# Side-chain preferences of a minibinder against a GntR-family regulator

A leucine projects from a loop of the target, a GntR-family transcriptional regulator from Pseudomonadota, offering a nonpolar surface to a 73-residue minibinder. All structures and outcomes described here are computed, and none has been measured.

Target sequence: MPEMLLSQRSRICYTFSMTTESHLLRAKGTALHQQIFLVLRDGIIQGLYAPGTALPKEEALVKLFGVARATVRRALADLEAEGLVQRRHGSGTFVRANLSTGANIASLSFVDELRQNAQTTDVQVITVETVAPPPWVSAVMQIPREDLAVRAVRMRLLGKTPAMLTEAWVRRDAAVGVTAATLKKHAMYKIVMAHGVEFGRVVQEISAESADPYKAGLLHCELSTALIRLTRLMHDKGGRPVMHVTAHMLPQHSRILMEIPGDAIDTLSAGHIVHDPLLAETAEPRTKRQQASKKH

Starting binder: MDMEKVKIAYEMVEELIKNQRKNPRFRYLMYKYVKMLRRMGVSKEELEEVEKRLKDPYDKLVLREAIKEVFPN

In silico complex, binder last:
Amino acid sequence: MPEMLLSQRSRICYTFSMTTESHLLRAKGTALHQQIFLVLRDGIIQGLYAPGTALPKEEALVKLFGVARATVRRALADLEAEGLVQRRHGSGTFVRANLSTGANIASLSFVDELRQNAQTTDVQVITVETVAPPPWVSAVMQIPREDLAVRAVRMRLLGKTPAMLTEAWVRRDAAVGVTAATLKKHAMYKIVMAHGVEFGRVVQEISAESADPYKAGLLHCELSTALIRLTRLMHDKGGRPVMHVTAHMLPQHSRILMEIPGDAIDTLSAGHIVHDPLLAETAEPRTKRQQASKKH
Amino acid sequence: MDMEKVKIAYEMVEELIKNQRKNPRFRYLMYKYVKMLRRMGVSKEELEEVEKRLKDPYDKLVLREAIKEVFPN
């Protein structure tokens, strides 16, 4: 039963949909232009519309979706604002030529091409400072509350377009070579290793996060845009936490690719999916790993 | 069956074929494309009509397989 908060448009659209098989009507409570946006964005990201090619004409989209032209125009404007398409007056709407898409995932050589392209990005160092870390960093890195750590914030760009924002906290005694100059040229872990640290265990987490005002401003995206979030807590050989890195990435520009040999699927290096009962009222941490990984 | 939707969908499927037939993942891309067309409001019957209008037997087979996967009834 729809809730009372559903609009009259939702009800009308639902009734009308009994004569069509459009799944736009399954997403009640989401504005029609946003539903169209998601359909088209998913097609672009998946490579169904090749970079540099035209989307269907507005008239065709109006006919297929069964919506007003203004609704289609709003969705196309949102795609342009997200940097996925370019409107060419009188010629239509074109997928931007510089997008990486899923249609090109065909072989290991494709993975190597993606890695090589990432190596050609530019780096902007936003902040490098030695400060007292916030309590969560102190806890995670086992740094006494009053001790200092090095904080480094960087933006990685594809040309002039922000693609990935990173924040690193490094234990002070491991941060000897960390400067704005070295950070512009080298990955943080390489700088830390070059000055004597041997990494042991690395704990990596992958999740999603809605862009807050700070990240939206820096990444040139709209508030609440979904971001890929990657964290790494890196330890030395003695098991001491040395560095914590958080990366936020726009999904239209970045993907995390992993190749896992079939005989390694049960290993920690293949990763574990953890289900967190976000709606649970008590904080009783049980991980999906206890249920799914019968290492027994 | 809406014949204008059939004409639009046919043109879109032909564009996919033109751009992607030699892609080793062509069958997967056609599957995803049919899912997208369903999300746009194209019916199973309309896609079956598109399949009848295609000329190349391989393209017809690939589209038919995608229709079966996306519309399992």

That leucine is Leu48, and the binder's second helix lies against it, extending to target Val39, Asp42 and Phe65. The first helix covers target Pro56, Ala60, Lys63 and Leu64. Each mutant is built on, and compared with, the incumbent, the best design up to that point. Substitutions always refer to the binder.

## 1. Arg25Tyr

Arg25 sits in a binder loop and has no stable contact with the target. The mutant is level with the starting design in the prediction and is not retained. Although the pose moves, tyrosine finds no lasting partner either, which probably explains the indifference.

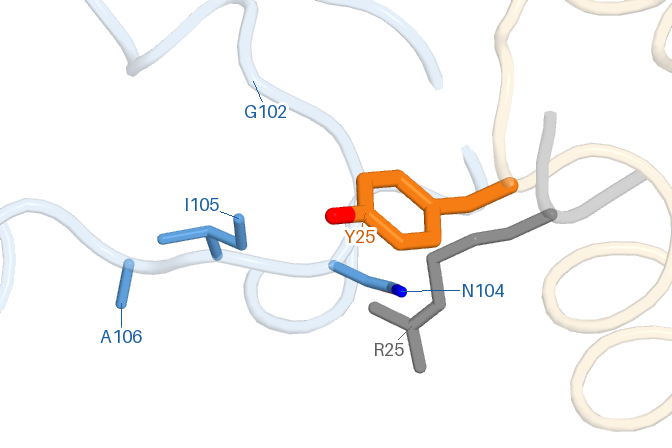
Arg25Tyr near target Gly102, Asn104, Ile105 and Ala106, with the old side chain gray, the new one orange and target residues blue. Throughout, dashed lines are the polar contacts of just the one model drawn; some don't hold up in repeat predictions, and the text doesn't count them.

## 2. Leu29Lys + Lys32Leu

Both original residues lie on the second helix and rest against target Leu48. The mutant is predicted to bind much more tightly and becomes the incumbent.

In an adjusted pose, Lys29 still touches Leu48 and adds a hydrogen bond to the backbone of target Gln46, while Leu32 meets both Gln46 and Leu48. The exchange plausibly puts an amine within reach of a carbonyl and a nonpolar group against the leucine, though this mutant cannot separate the contributions.

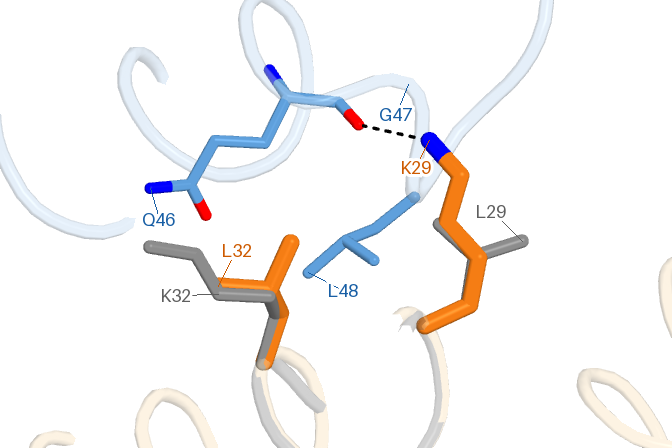
Leu29Lys + Lys32Leu beside target Gln46, Gly47 and Leu48, with the old binder laid onto the new pose.

## 3. Glu4Asp + Leu32Tyr

Glu4, on the first helix, forms a salt bridge with target Lys63, and Leu32 covers target Gln46 and Leu48. The pair comes out far behind in the prediction and is discarded.

The pose changes, and the shorter Asp4 touches Lys63 without forming the bridge. Tyr32 keeps the leucine's neighbours. The lost charge pairing, the bulkier ring, or both could be responsible.

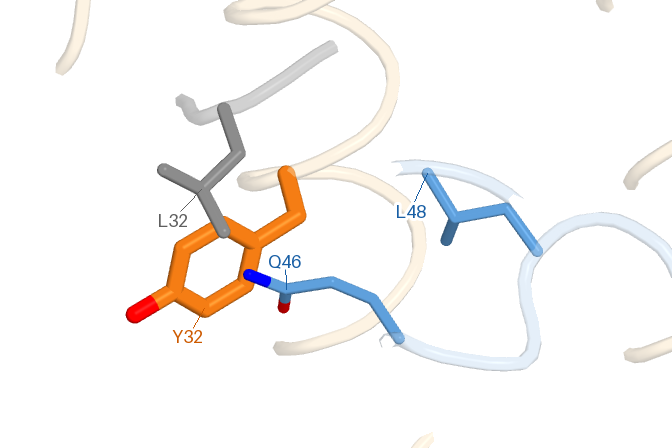
Leu32Tyr beside target Gln46 and Leu48.

## 4. Leu32Lys + Arg39Val + Gly41Gln + Glu69Met

Leu32 contacts target Gln46 and Leu48, while Arg39 lies on target Val39 and pairs with Asp42. Gly41, in a loop, grazes target Leu64, and Glu69, on the fourth helix, has no regular partner. This mutant underperforms severely in silico and is dropped.

No reliable pose emerges, so new contacts cannot be described. Valine cannot sustain the arginine's salt bridge, but that is only one candidate cause.

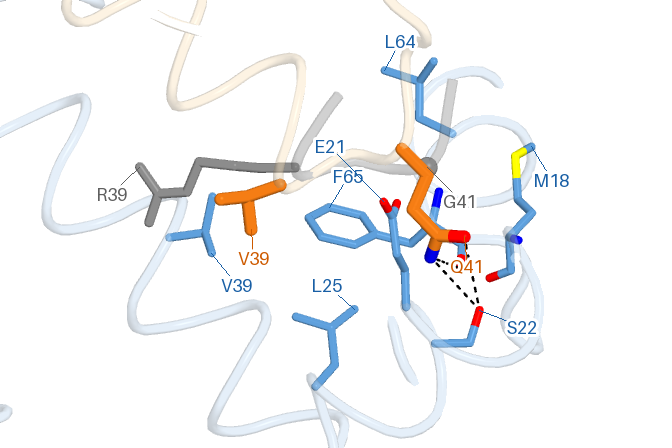
Arg39Val + Gly41Gln amid target residues including Val39, Leu64 and Phe65.

## 5. Leu37Ile

Leu37 belongs to the second helix but makes no persistent target contact. The mutant is predicted to bind far more weakly, and leucine stays.

Ile37 is likewise out of contact, yet the pose moves. The contacts offer no explanation; branching close to the backbone may disturb the helix or the binder's internal packing.

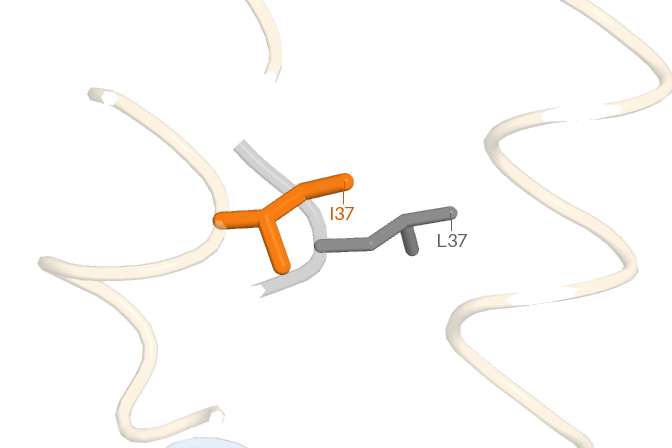
Leu37Ile, with no target residue close enough to draw.

## 6. Lys7Asp + Asn23Asp + Tyr31Val + Asp59Asn

These residues lie in the first helix, a loop, the second helix and the fourth helix, respectively, and none consistently touches the target. The mutant outperforms the incumbent in silico and replaces it.

The new side chains also stay off the interface. As the binder repositions, its Gln20 gains a hydrogen bond to the backbone of target Leu48, and Lys29 loses its bond to target Gln46. The benefit appears indirect and cannot be assigned to one substitution.

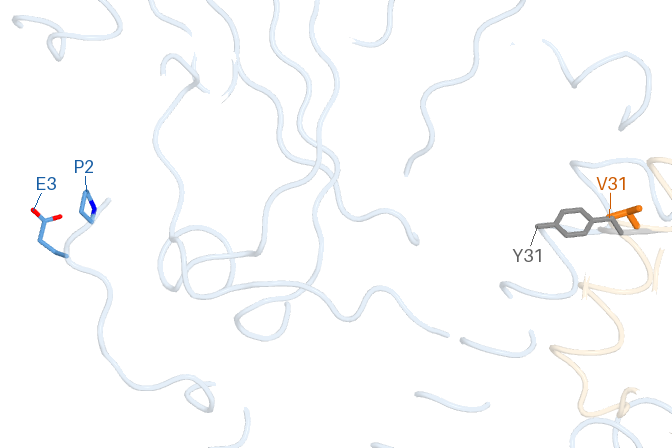
Tyr31Val near target Pro2 and Glu3.

## 7. Met40Ile

Met40, on the second helix, nestles against target Val39, Leu64 and Phe65, and its backbone hydrogen-bonds to that of Phe65. The prediction puts the mutant far behind, so methionine is kept.

Isoleucine has the same neighbours but lacks the backbone bond. In the altered pose, binder Met36 leaves target Leu48, and Tyr33 reaches target Tyr49. Hydrophobicity alone seems insufficient: methionine's flexible, unbranched chain may allow the backbones to meet.

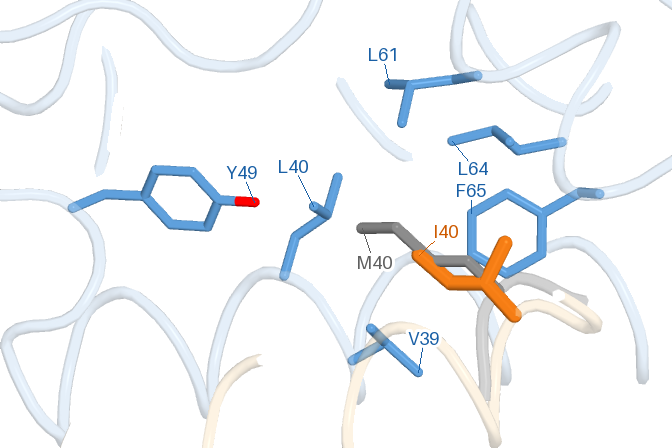
Met40Ile among target residues including Val39, Leu64 and Phe65.

## 8. Met12Phe + Asp23Glu

Met12 extends from the first helix onto target Pro56 and Leu64, whereas loop residue Asp23 has no fixed partner. Predicted binding is much weaker, and neither substitution is kept.

The complex has no trustworthy pose. A rigid ring may crowd the space that methionine fills, although Glu23 could also contribute.

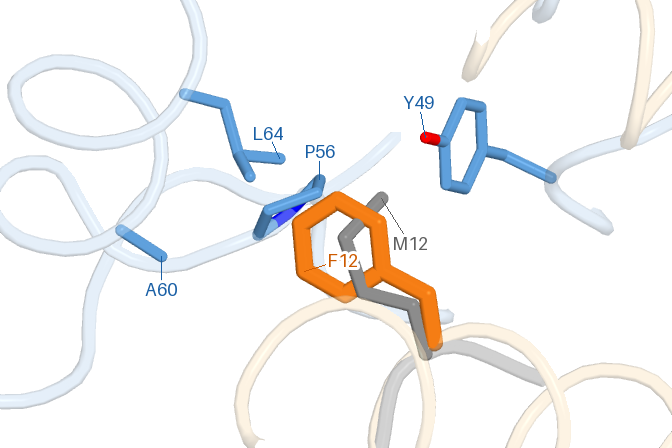
Met12Phe, laid onto the earlier design's pose, near target Tyr49, Pro56, Ala60 and Leu64.

## 9. Leu32Lys

Leu32, which lies against target Gln46 and Leu48, reverts here to its starting identity. The mutant comes out behind in the prediction, and the incumbent stands.

Lysine touches the same residues, so the difference probably lies in the quality of contact: leucine covers a nonpolar surface without bringing a charge alongside it. This isolated reversal suggests that Leu32 supplies at least part of the gain in mutant 2.

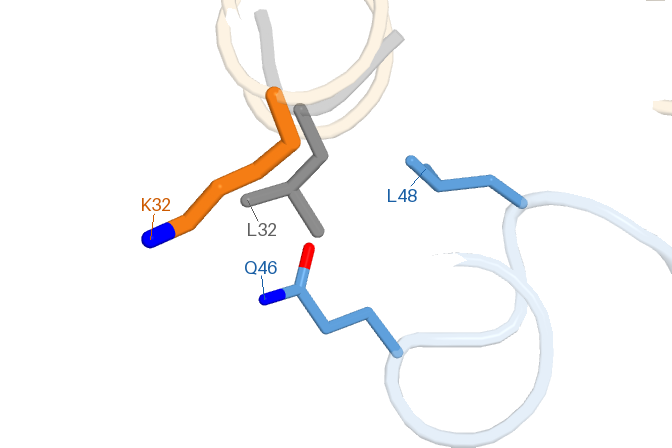
Leu32Lys beside target Gln46 and Leu48.

## 10. Lys5Tyr + Arg25Ile + Leu32Arg + Arg39Ile

Lys5, on the first helix, contacts target Lys63 and Leu64, and Arg25 now brushes target Asn104. Leu32 covers target Gln46 and Leu48, and Arg39 engages target Val39 and Asp42. The combination underperforms badly in silico and is set aside.

Tyr5 adds a hydrogen bond to the Lys63 backbone, and Arg32 adds one to Gln46. Ile25 has no stable contact, while Ile39 only skims the target and forfeits the salt bridge. The binder moves, bringing Tyr33 to target Tyr49 but separating Met36 from target Leu48 and Met40 from target Val39, and breaking the Gln20 bond. The new hydrogen bonds apparently cannot offset these losses.

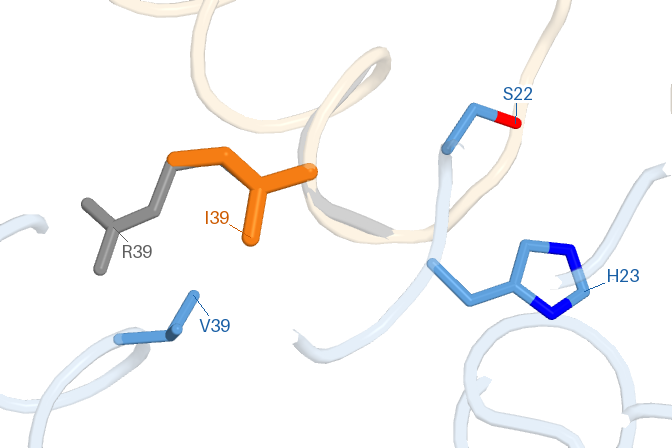
Arg39Ile near target Ser22, His23 and Val39, with the old binder laid onto the new pose.

## 11. Asn19Asp + Asp23Glu + Lys29Met + Gly41Pro

Asn19, on the first helix, lightly touches target Thr53, and Asp23 has no steady partner. Lys29 rests on target Leu48, and Gly41 grazes target Leu64. The mutant is predicted to bind much more weakly and is not adopted.

Asp19 and Glu23 gain nothing, Met29 meets target Gly47 and Leu48, and Pro41 makes only glancing contacts. In the displaced pose, Lys5 trades its contact with target Lys63 for a hydrogen bond to the Leu64 backbone, and Gln20 loses its bond. Proline may strain the turn following Met40, but its effect is not isolated.

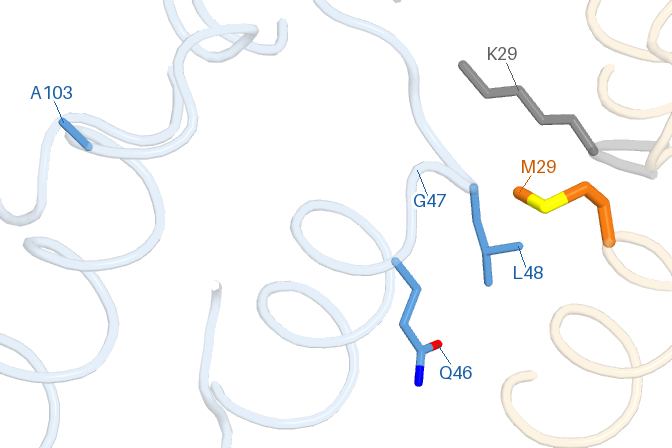
Lys29Met near target Gln46, Gly47, Leu48 and Ala103.

## 12. Tyr33Trp

Tyr33 sits on the second helix, against target Leu48. In silico, the mutant underperforms by a wide margin, so tyrosine remains.

Tryptophan reaches target Tyr49 as well as Leu48, but the pose changes and binder Met12 loses target Leu64. The larger ring may gain local contact at the cost of levering the first helix out of place.

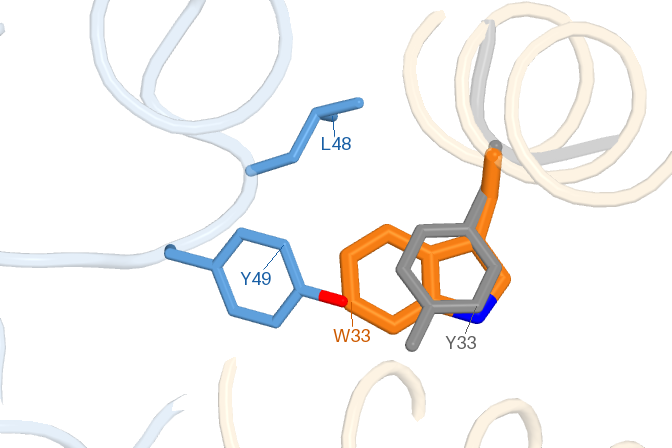
Tyr33Trp beside target Leu48 and Tyr49, with the old binder laid onto the new pose.

## 13. Arg25Asn

Arg25 makes only marginal contact with target Asn104 from its loop. Predicted binding is essentially unchanged, and the incumbent is retained. Asn25 has no stable partner; together with the tyrosine result, this suggests that the position contributes little.

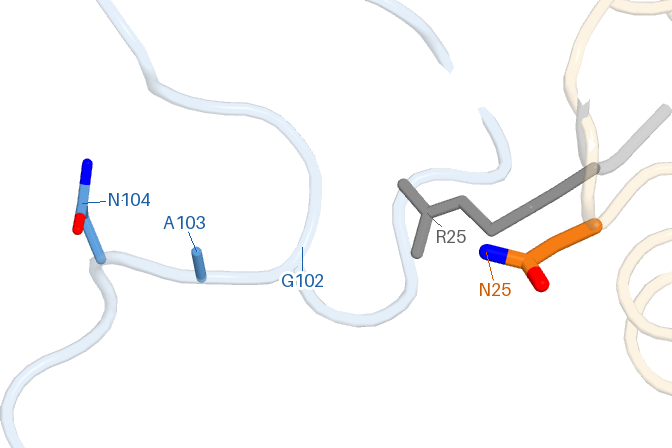
Arg25Asn near target Gly102, Ala103 and Asn104.

## 14. Leu16Phe

Leu16, on the first helix, just reaches target Leu48. The mutant comes out ahead in the prediction and becomes the incumbent.

Phe16 touches Leu48 just as lightly, so its contacts do not account for the gain. The ring may improve packing within the binder, next to the interface.

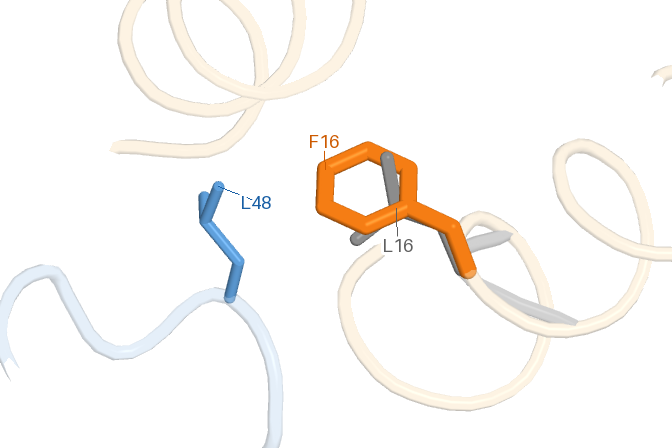
Leu16Phe near target Leu48, with the old binder laid onto the new pose.

## 15. Met40Asn

Met40 fills the patch formed by target Val39, Leu64 and Phe65 and shares a backbone hydrogen bond with Phe65. The mutant is predicted to bind far more weakly and is discarded.

No credible pose is obtained. A short polar amide is probably ill suited to this nonpolar patch, and the isoleucine result implies that shape matters too.

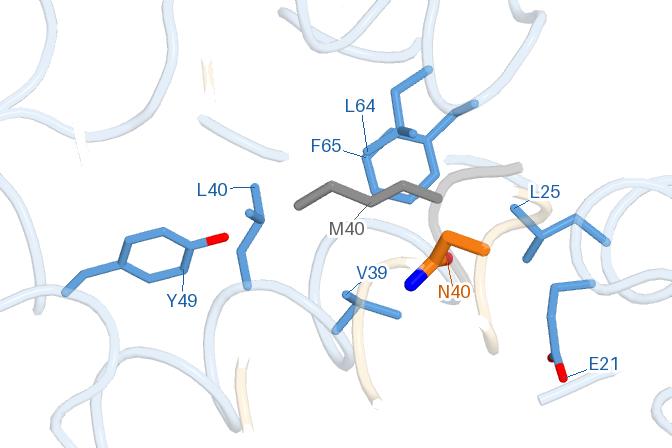
Met40Asn among target residues including Val39, Tyr49, Leu64 and Phe65.

## The resulting design and the target's preferences

The best design overall is mutant 14, carrying Lys7Asp + Leu16Phe + Asn23Asp + Leu29Lys + Tyr31Val + Lys32Leu + Asp59Asn. It is predicted to bind much more tightly than the starting design, with a confidently modelled interface.

Final binder: MDMEKVDIAYEMVEEFIKNQRKDPRFRYKMVLYVKMLRRMGVSKEELEEVEKRLKDPYNKLVLREAIKEVFPN

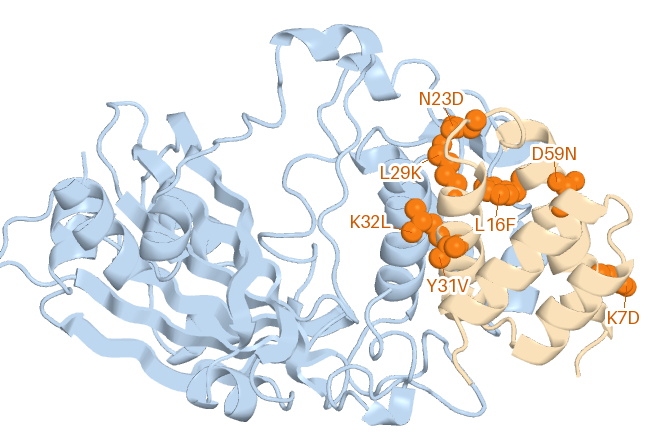
The final complex, with the target pale blue, the binder pale orange and side chains that differ from the start as orange spheres.

The predictions favor surrounding target Leu48 with binder Leu32, Tyr33, Met36 and the aliphatic stem of Lys29, with Phe16 at the margin. Polar groups complement this packing: in the final model, Gln20 hydrogen-bonds to the backbone of target Gly47 and Leu48, and Lys29 to that of Gly47.

At the patch around target Leu64, they favor methionine at binder position 40, with its backbone bond to Phe65, supported by Ile8 and Met12. The final model also keeps salt bridges from Asp2 and Glu4 to target Lys63, and from Arg39 to target Asp42. Mutants that remove the Glu4 or Arg39 bridge fare poorly, though always alongside other substitutions.

The clearest predicted liabilities are lysine at binder position 32, tryptophan at 33, isoleucine at 37, and isoleucine or asparagine at 40, whereas position 25 tolerates both tyrosine and asparagine. Overall, the predictions favor side chains that preserve the fit of both helices over those that add a local contact while displacing others.